An arginine on a strand of the target, flanked by hydrophobic side chains, marks this site on the GFA family glutathione-dependent formaldehyde-activating protein of Rhizobium etli. The binder is a nanobody.

Target sequence: MRRRSGSCLCGAVAYSVEGEPLRVGLCHCADCRKSSGSAFVFFAVWPRPAFSHTGQIATFAGRSFCPACGGRLFCLQEETVEIRLGSLDSPPTDLEPTYELWIKRREAWLRELPGAKQYAEDVN

Starting nanobody: EVKLVESGGGLVQPGGSLRLSCAASGSLSSLEAVGWYRQTPGKQRDLVADIFGDDLIYYGDSVKGRFTISRDNTKNTVYLQMNSLKPEDTAVYYCYGMSSDKKYYWGQGTQVTVSS

A model of the two together, with the target as the first chain:
Amino acid sequence: MRRRSGSCLCGAVAYSVEGEPLRVGLCHCADCRKSSGSAFVFFAVWPRPAFSHTGQIATFAGRSFCPACGGRLFCLQEETVEIRLGSLDSPPTDLEPTYELWIKRREAWLRELPGAKQYAEDVN
Amino acid sequence: EVKLVESGGGLVQPGGSLRLSCAASGSLSSLEAVGWYRQTPGKQRDLVADIFGDDLIYYGDSVKGRFTISRDNTKNTVYLQMNSLKPEDTAVYYCYGMSSDKKYYWGQGTQVTVSS
């Protein structure tokens, strides 16, 4: 079973995920932009049993981060965890987005990803 | 409130096929994801297949190429076609739906037993 690990910049928080994600995406929504400081978020979703972490985290609006360095890492949900893939330890990843959310807010200089489904806002 | 009702489970020989159905009380379009988990006694539940949004489909490694998930919005039903069944596929299969707030709604479970 494939295992991937990630951590914040200072190393105080670390996590692992096992197996392949349910889905891989980009989100261009305003919350993702503000919470990351980036023009979009590159993320993937795993089942909760596939996920574990060490170190003290802080959480705002479901978004968990390292309180020491500010590293933005993951969102815990009832049955799933969403991982901010920029925090994986071994770039480049072998993960490729299959969809983009909130493309109505995508920067004009960014081109849509070939083969990825394009959603104006969230799915549904 | 979404209610899910499963049917189609049963006993089948190795190499056989079954089709599971999951009827929803509300519109399937109100759910961001629909799918199937399975539970073998003494093990963590295992994600079998998932449809996210319109047609973004995930299959667990152990079922890829053998199982097909689909949905029929006019019948408000999710299906799991299970081919080339193996004894290892024996489990209780649960249909689920996930709403936009990431809350899950579960069916009652249906037993699938693959045995000669």
């Amino acid at each position: 079973m494939r295992r991937r690990s990630g951590s914040c910049l200072c190393g105080a928080v670390a996590y692992s995920v096992e197996g392949e994600p349910l889905r891989v995406g980009l989100c261009h929504c305003a919350d993702c932009r503000k919470s990351s400081g980036s023009a979009f978020v590159f993320f993937a979703v795993w089942p909760r049993p596939a996920f574990s972490h060490t170190g003290q985290i802080a959480t705002f609006a479901g978004r968990s981060f390292c309180p020491a360095c500010g590293g933005r890492l993951f969102c815990l949900q009832e049955e799933t965890v969403e991982i901010r893939l920029g925090s994986l330890d071994s770039p480049p990843t072998d993960l490729e987005p299959t969809y983009e959310l909130w493309i109505k807010r995508r920067e004009a200089w960014l081109r849509e990803l070939p083969g990825a489904k394009q959603y104006a806002e969230d799915v549904n | 409130e979404v209610k899910l009702v499963e049917s189609g489970g049963g006993l089948v020989q190795p190499g056989g096929s079954l089709r599971l159905s999951c009827a929803a009380s509300g519109s399937l379009s109100s759910l961001e994801a629909v799918g199937w988990y399975r539970q073998t006694p003494g093990k963590q539940r295992d994600l079998v297949a998932d449809i996210f949004g319109d047609d973004l489909i995930y299959y667990g490694d152990s079922v890829k190429g053998r199982f097909t998930i689909s949905r029929d919005n006019t019948k408000n039903t999710v299906y799991l076609q299970m081919n080339s069944l193996k004894p290892e596929d024996t489990a209780v299969y649960y249909c689920y739906g996930m709403s936009s707030d990431k809350k899950y709604y579960w069916g009652q479970g249906t037993q699938v037993t693959v045995s000669s």

All structures and binding effects here are computed by a model, not measured. Numbering runs sequentially along each chain, not by an antibody scheme.

Initially, that arginine, R23, pairs with binder D50, while binder F52 lies against target R23, Y99 and V123. Each candidate alters the parent sequence, the best design so far.

## Candidate 1

How does E32D+F52W+G53A+D54N fare?

Prediction: It ranks far lower. In the parent sequence, binder G53 grazes target Y119, V123 and N124, and binder D54 pairs with target K117. The candidate cannot be placed reliably, so crowding and lost charge in CDR2 are only possible causes.

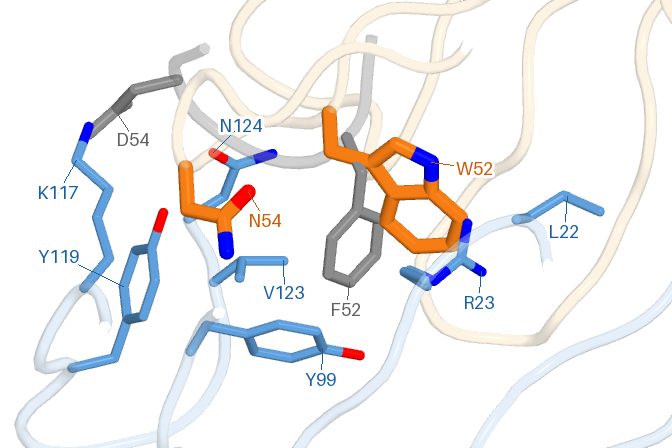
F52W and D54N overlaid on the parent pose near target R23, Y99 and K117, with old side chains gray, new ones orange and target residues blue. Here and below, any dashes link polar atoms that lie close in one sampled model; the text follows the consensus of the predictions, so the two can differ.

## Candidate 2

What does S29T+E32M+D55E do?

Prediction: Modelled binding holds about level, and the parent sequence stays. Binder T29 loses a faint touch on target N124, M32 reaches target D122 as well as V123, and E55 preserves the salt bridge to target K117.

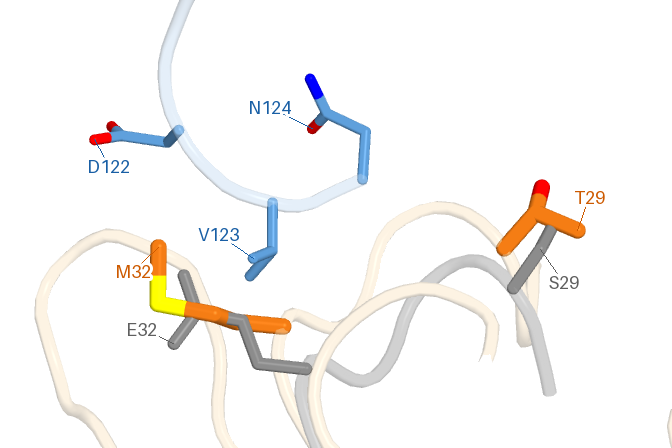
E32M and S29T beside target D122, V123 and N124.

## Candidate 3

Where does F52Y+D54E+Y104V rank?

Prediction: It ranks lower. Binder Y52 keeps phenylalanine's partners, and V104 retains the backbone hydrogen bond to target E78. Binder E54, however, loses the salt bridge to target K117, suggesting that reach matters alongside charge.

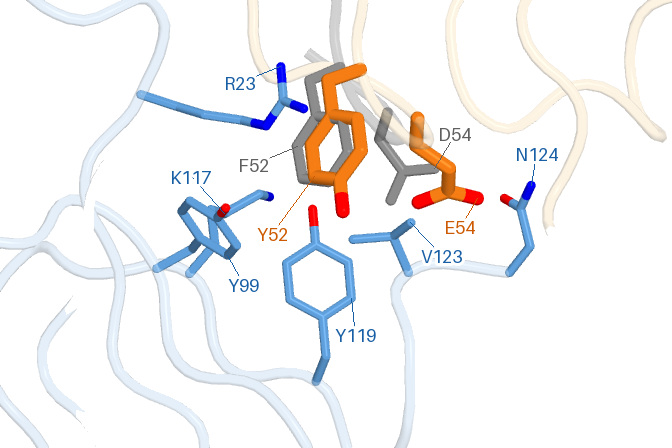
F52Y and D54E with target R23, Y99 and K117.

## Candidate 4

What follows from L31F in CDR1?

Prediction: The modelled interaction gets stronger, making this the parent sequence. The backbone hydrogen bond to target N124 persists, while binder L47 gains contact with target P47, and binder L56 with target K117. The ring has no new partner, so its benefit may be indirect.

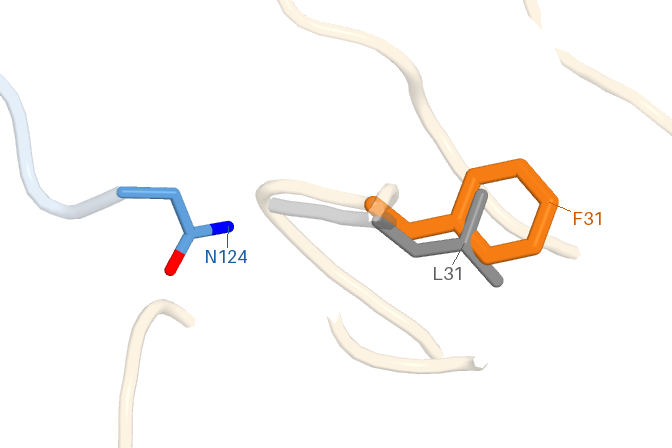
L31F beside target N124.

## Candidate 5

How does M98E in CDR3 affect binding?

Prediction: It is predicted to diminish binding sharply. Methionine only brushes target R23, whereas glutamate forms a salt bridge with it. That attractive pairing leaves the drop unexplained.

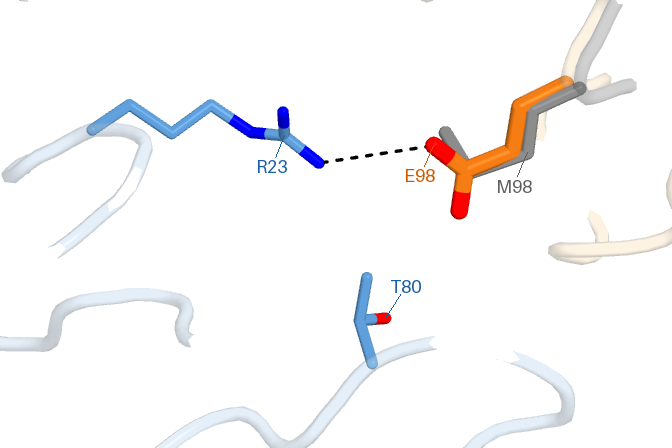
M98E with target R23 and T80.

## Candidate 6

What does E32M do alone?

Prediction: The predicted effect is negative. Methionine still meets target V123 and removes a negative charge near target D122. However, binder D50 loses its bridge to target R23, and the contacts gained with L31F vanish, perhaps outweighing that relief.

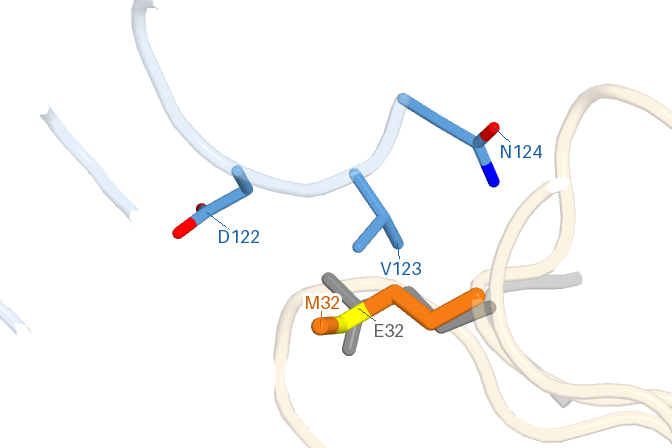
E32M near target D122 and V123.

## Candidate 7

How does S30R+L56I+M98E+Y104W compare?

Prediction: It ranks higher and becomes the parent sequence. Binder R30 grazes target N124, I56 keeps target Y99 but leaves K117, and E98 pairs with target R23. Binder W104 gives up the backbone bond to target E78 and spreads its larger ring across E79 and T80. Since M98E alone ranks far lower, its companions apparently offset or alter its effect.

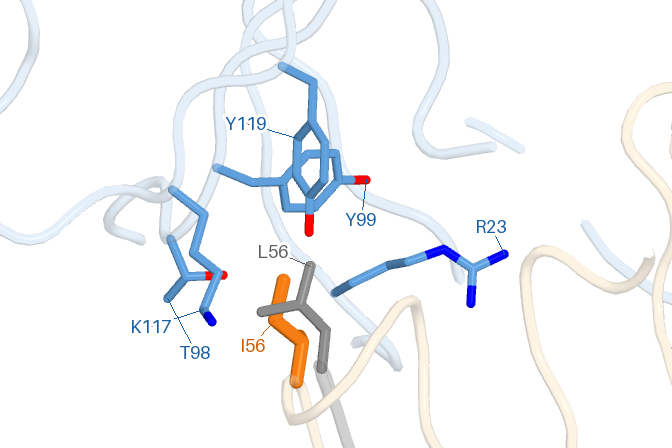
L56I near target Y99 and K117.

## Candidate 8

What comes of F31I+F52L+K102R?

Prediction: The modelled interaction gets much weaker. Binder I31 loses the backbone bond to target N124, and L52 keeps its neighbours but lacks an aromatic face. Binder R102 still meets target Q77 but brings positive charge near R23. Any of these could contribute.

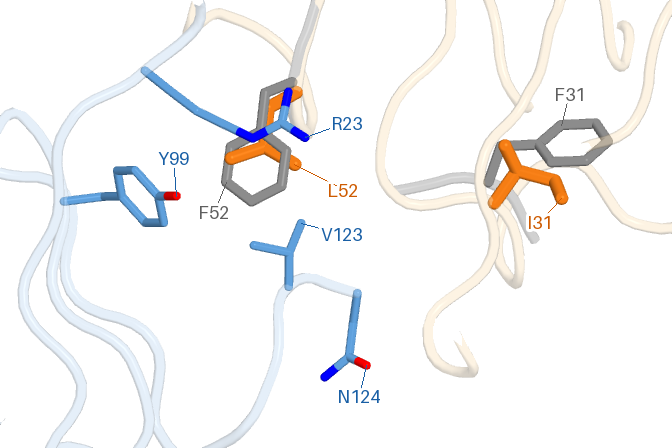
F52L and F31I with target R23, Y99 and N124.

## Candidate 9

What is the effect of E32I+D50R+W104Y?

Prediction: By the model, it is far less likely to bind. No dependable pose emerges. Binder D50 pairs with target R23 in the parent sequence, so arginine there plausibly turns attraction into repulsion, though the other changes may contribute.

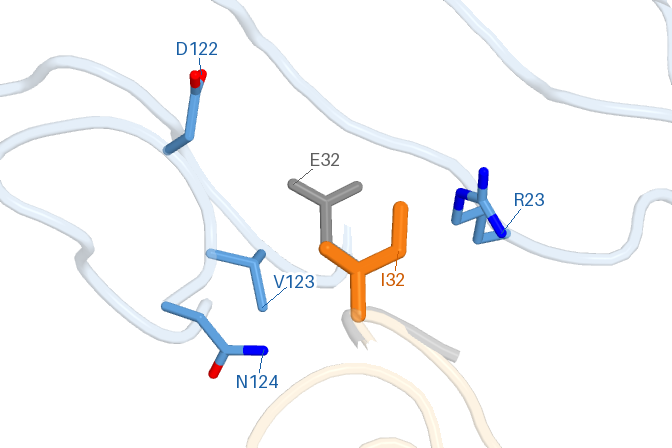
E32I near target D122 and V123.

## Candidate 10

Where does S29H+D50E+I56W+E98R land?

Prediction: It ranks far lower. Binder H29 and E50 preserve their predecessors' bonds, and W56 spreads over target T98, Y99, K117 and Y119. Binder R98, though, replaces a salt bridge with like charge beside target R23, a likely cost despite the broader packing.

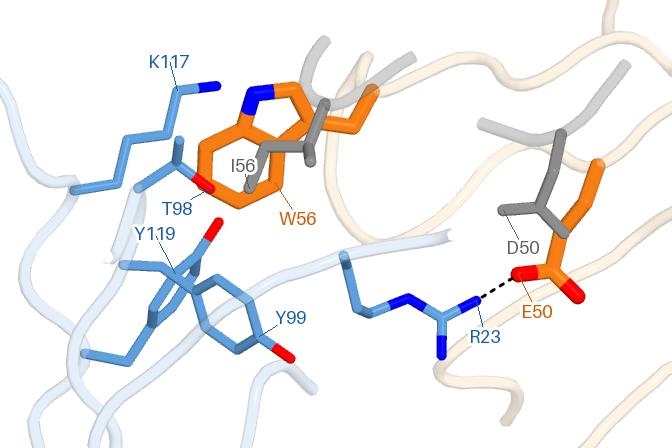
I56W and D50E with target R23, Y99 and Y119.

## Candidate 11

What happens with F52Y+G53H+E98L?

Prediction: The predicted effect is strongly negative. The pose is uncertain, but leucine cannot reproduce binder E98's bridge to target R23, and histidine may not fit where glycine skims target Y119 and V123.

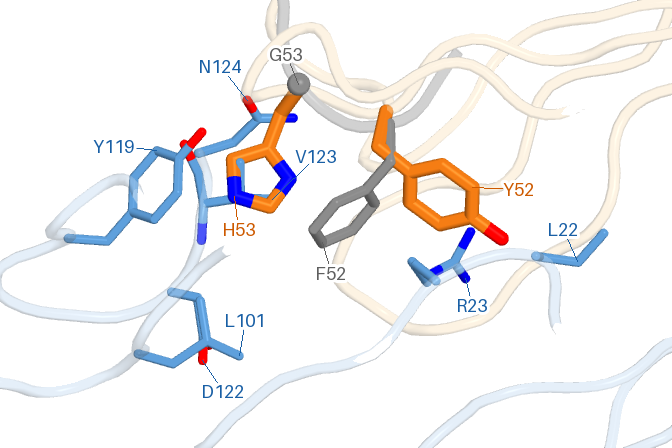
F52Y and G53H overlaid on the parent pose near target R23, Y119 and V123.

## Candidate 12

How does S29G fare?

Prediction: Its rank is essentially unchanged, so the parent sequence stays. The backbone hydrogen bond to target N124 fades to a light touch, suggesting that this bond contributes little.

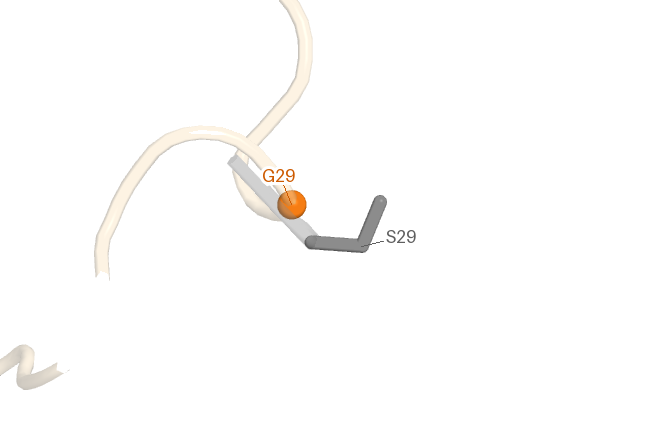
S29G, with no target residue near enough to draw.

## Candidate 13

What does G53A do alone?

Prediction: It is predicted to diminish binding greatly. One added methyl group, where glycine skims target Y119 and V123, leaves no reliable pose. The space may be too tight, or the loop may need backbone angles that favor glycine.

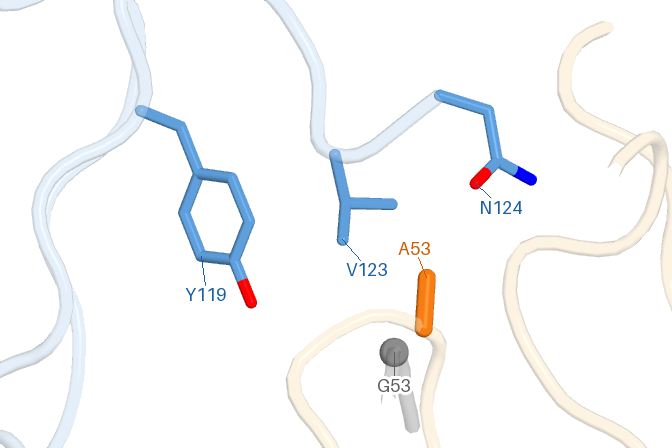
G53A overlaid on the parent pose beside target Y119, V123 and N124.

## Candidate 14

How does F31V+F52Y+G53R+E98P compare?

Prediction: The model finds it much less likely to bind. Its placement is unresolved. Losing binder G53 may be enough, and proline also removes the acid that pairs with target R23.

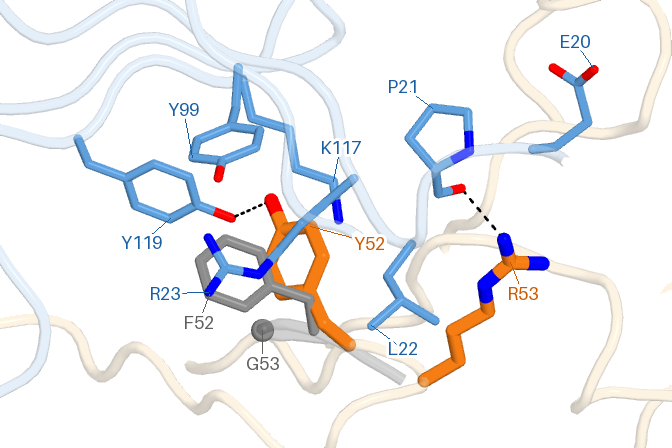
F52Y and G53R with target L22, R23 and Y99.

## Candidate 15

What follows from E32D+F52P+E98D?

Prediction: The modelled interaction weakens greatly. With no trustworthy pose, the reasons are tentative: proline removes the ring lying against target R23, Y99 and V123 and may distort CDR2, while binder D98 may fall short of R23.

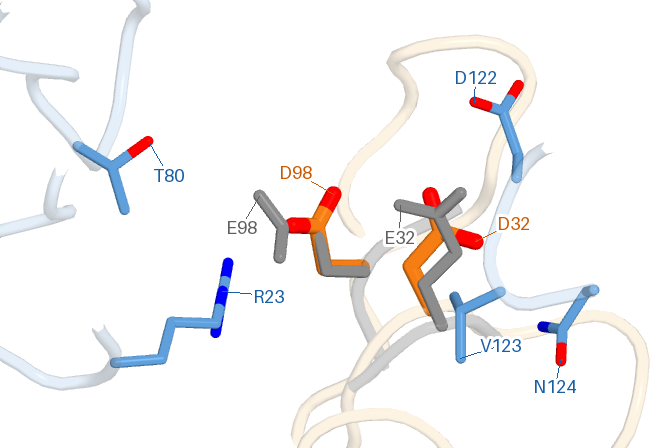
E32D and E98D overlaid on the parent pose near target R23, D122 and V123.

## Candidate 16

Where does D55E+I56V+Y58I rank?

Prediction: It ranks lower. Binder E55 still pairs with target K117 and V56 still meets target Y99, but I58 holds only target L22, losing P21. The smaller side chains probably cover this patch less well.

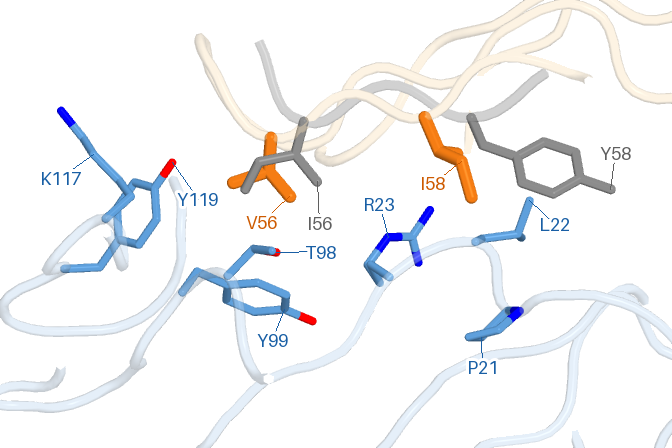
I56V and Y58I with target P21, L22 and Y99.

## Candidate 17

What comes of S29L+R30H+I57T?

Prediction: It is predicted to boost binding, and all three changes are kept. Binder L29 retains the backbone bond to target N124, while H30 and T57 make no lasting target contact. The contacts do not explain the gain.

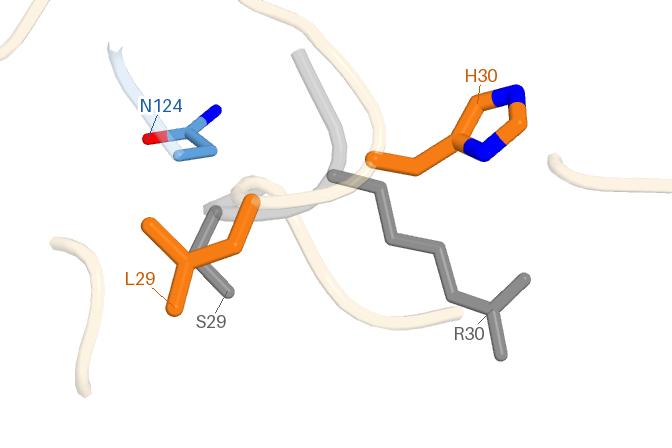
S29L and R30H beside target N124.

## The resulting design

Candidate 17 is the best overall and ranks far higher than the start, carrying S29L+S30H+L31F+L56I+I57T+M98E+Y104W.

Final nanobody: EVKLVESGGGLVQPGGSLRLSCAASGSLLHFEAVGWYRQTPGKQRDLVADIFGDDITYYGDSVKGRFTISRDNTKNTVYLQMNSLKPEDTAVYYCYGESSDKKWYWGQGTQVTVSS

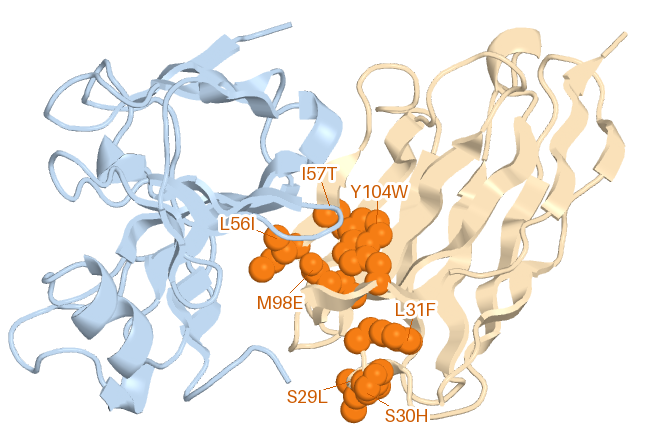
The final complex, with the target pale blue, the binder pale orange and side chains that differ from the start as orange spheres.

## What this target wants

Around target R23, the predictions favor an acid at binder position 50 and phenylalanine at 52, although neither is varied alone. Binder E98 supplies a second salt bridge, but enters successfully only alongside other changes. Glycine at 53 is the clearest preference.

Nearby, the favored binder offers acidic D55 to target K117, hydrophobic I56 to target Y99, and aromatic Y58 to target P21 and L22. In CDR1, phenylalanine is preferred to leucine at 31, whose backbone bonds to target N124, and glutamate to methionine at 32. Binder R45 pairs with target E79, against which binder W104 and W106 also rest.

The predictions argue against replacing binder G53, bringing positive charge near target R23, and assuming that an added salt bridge or broader packing guarantees a gain.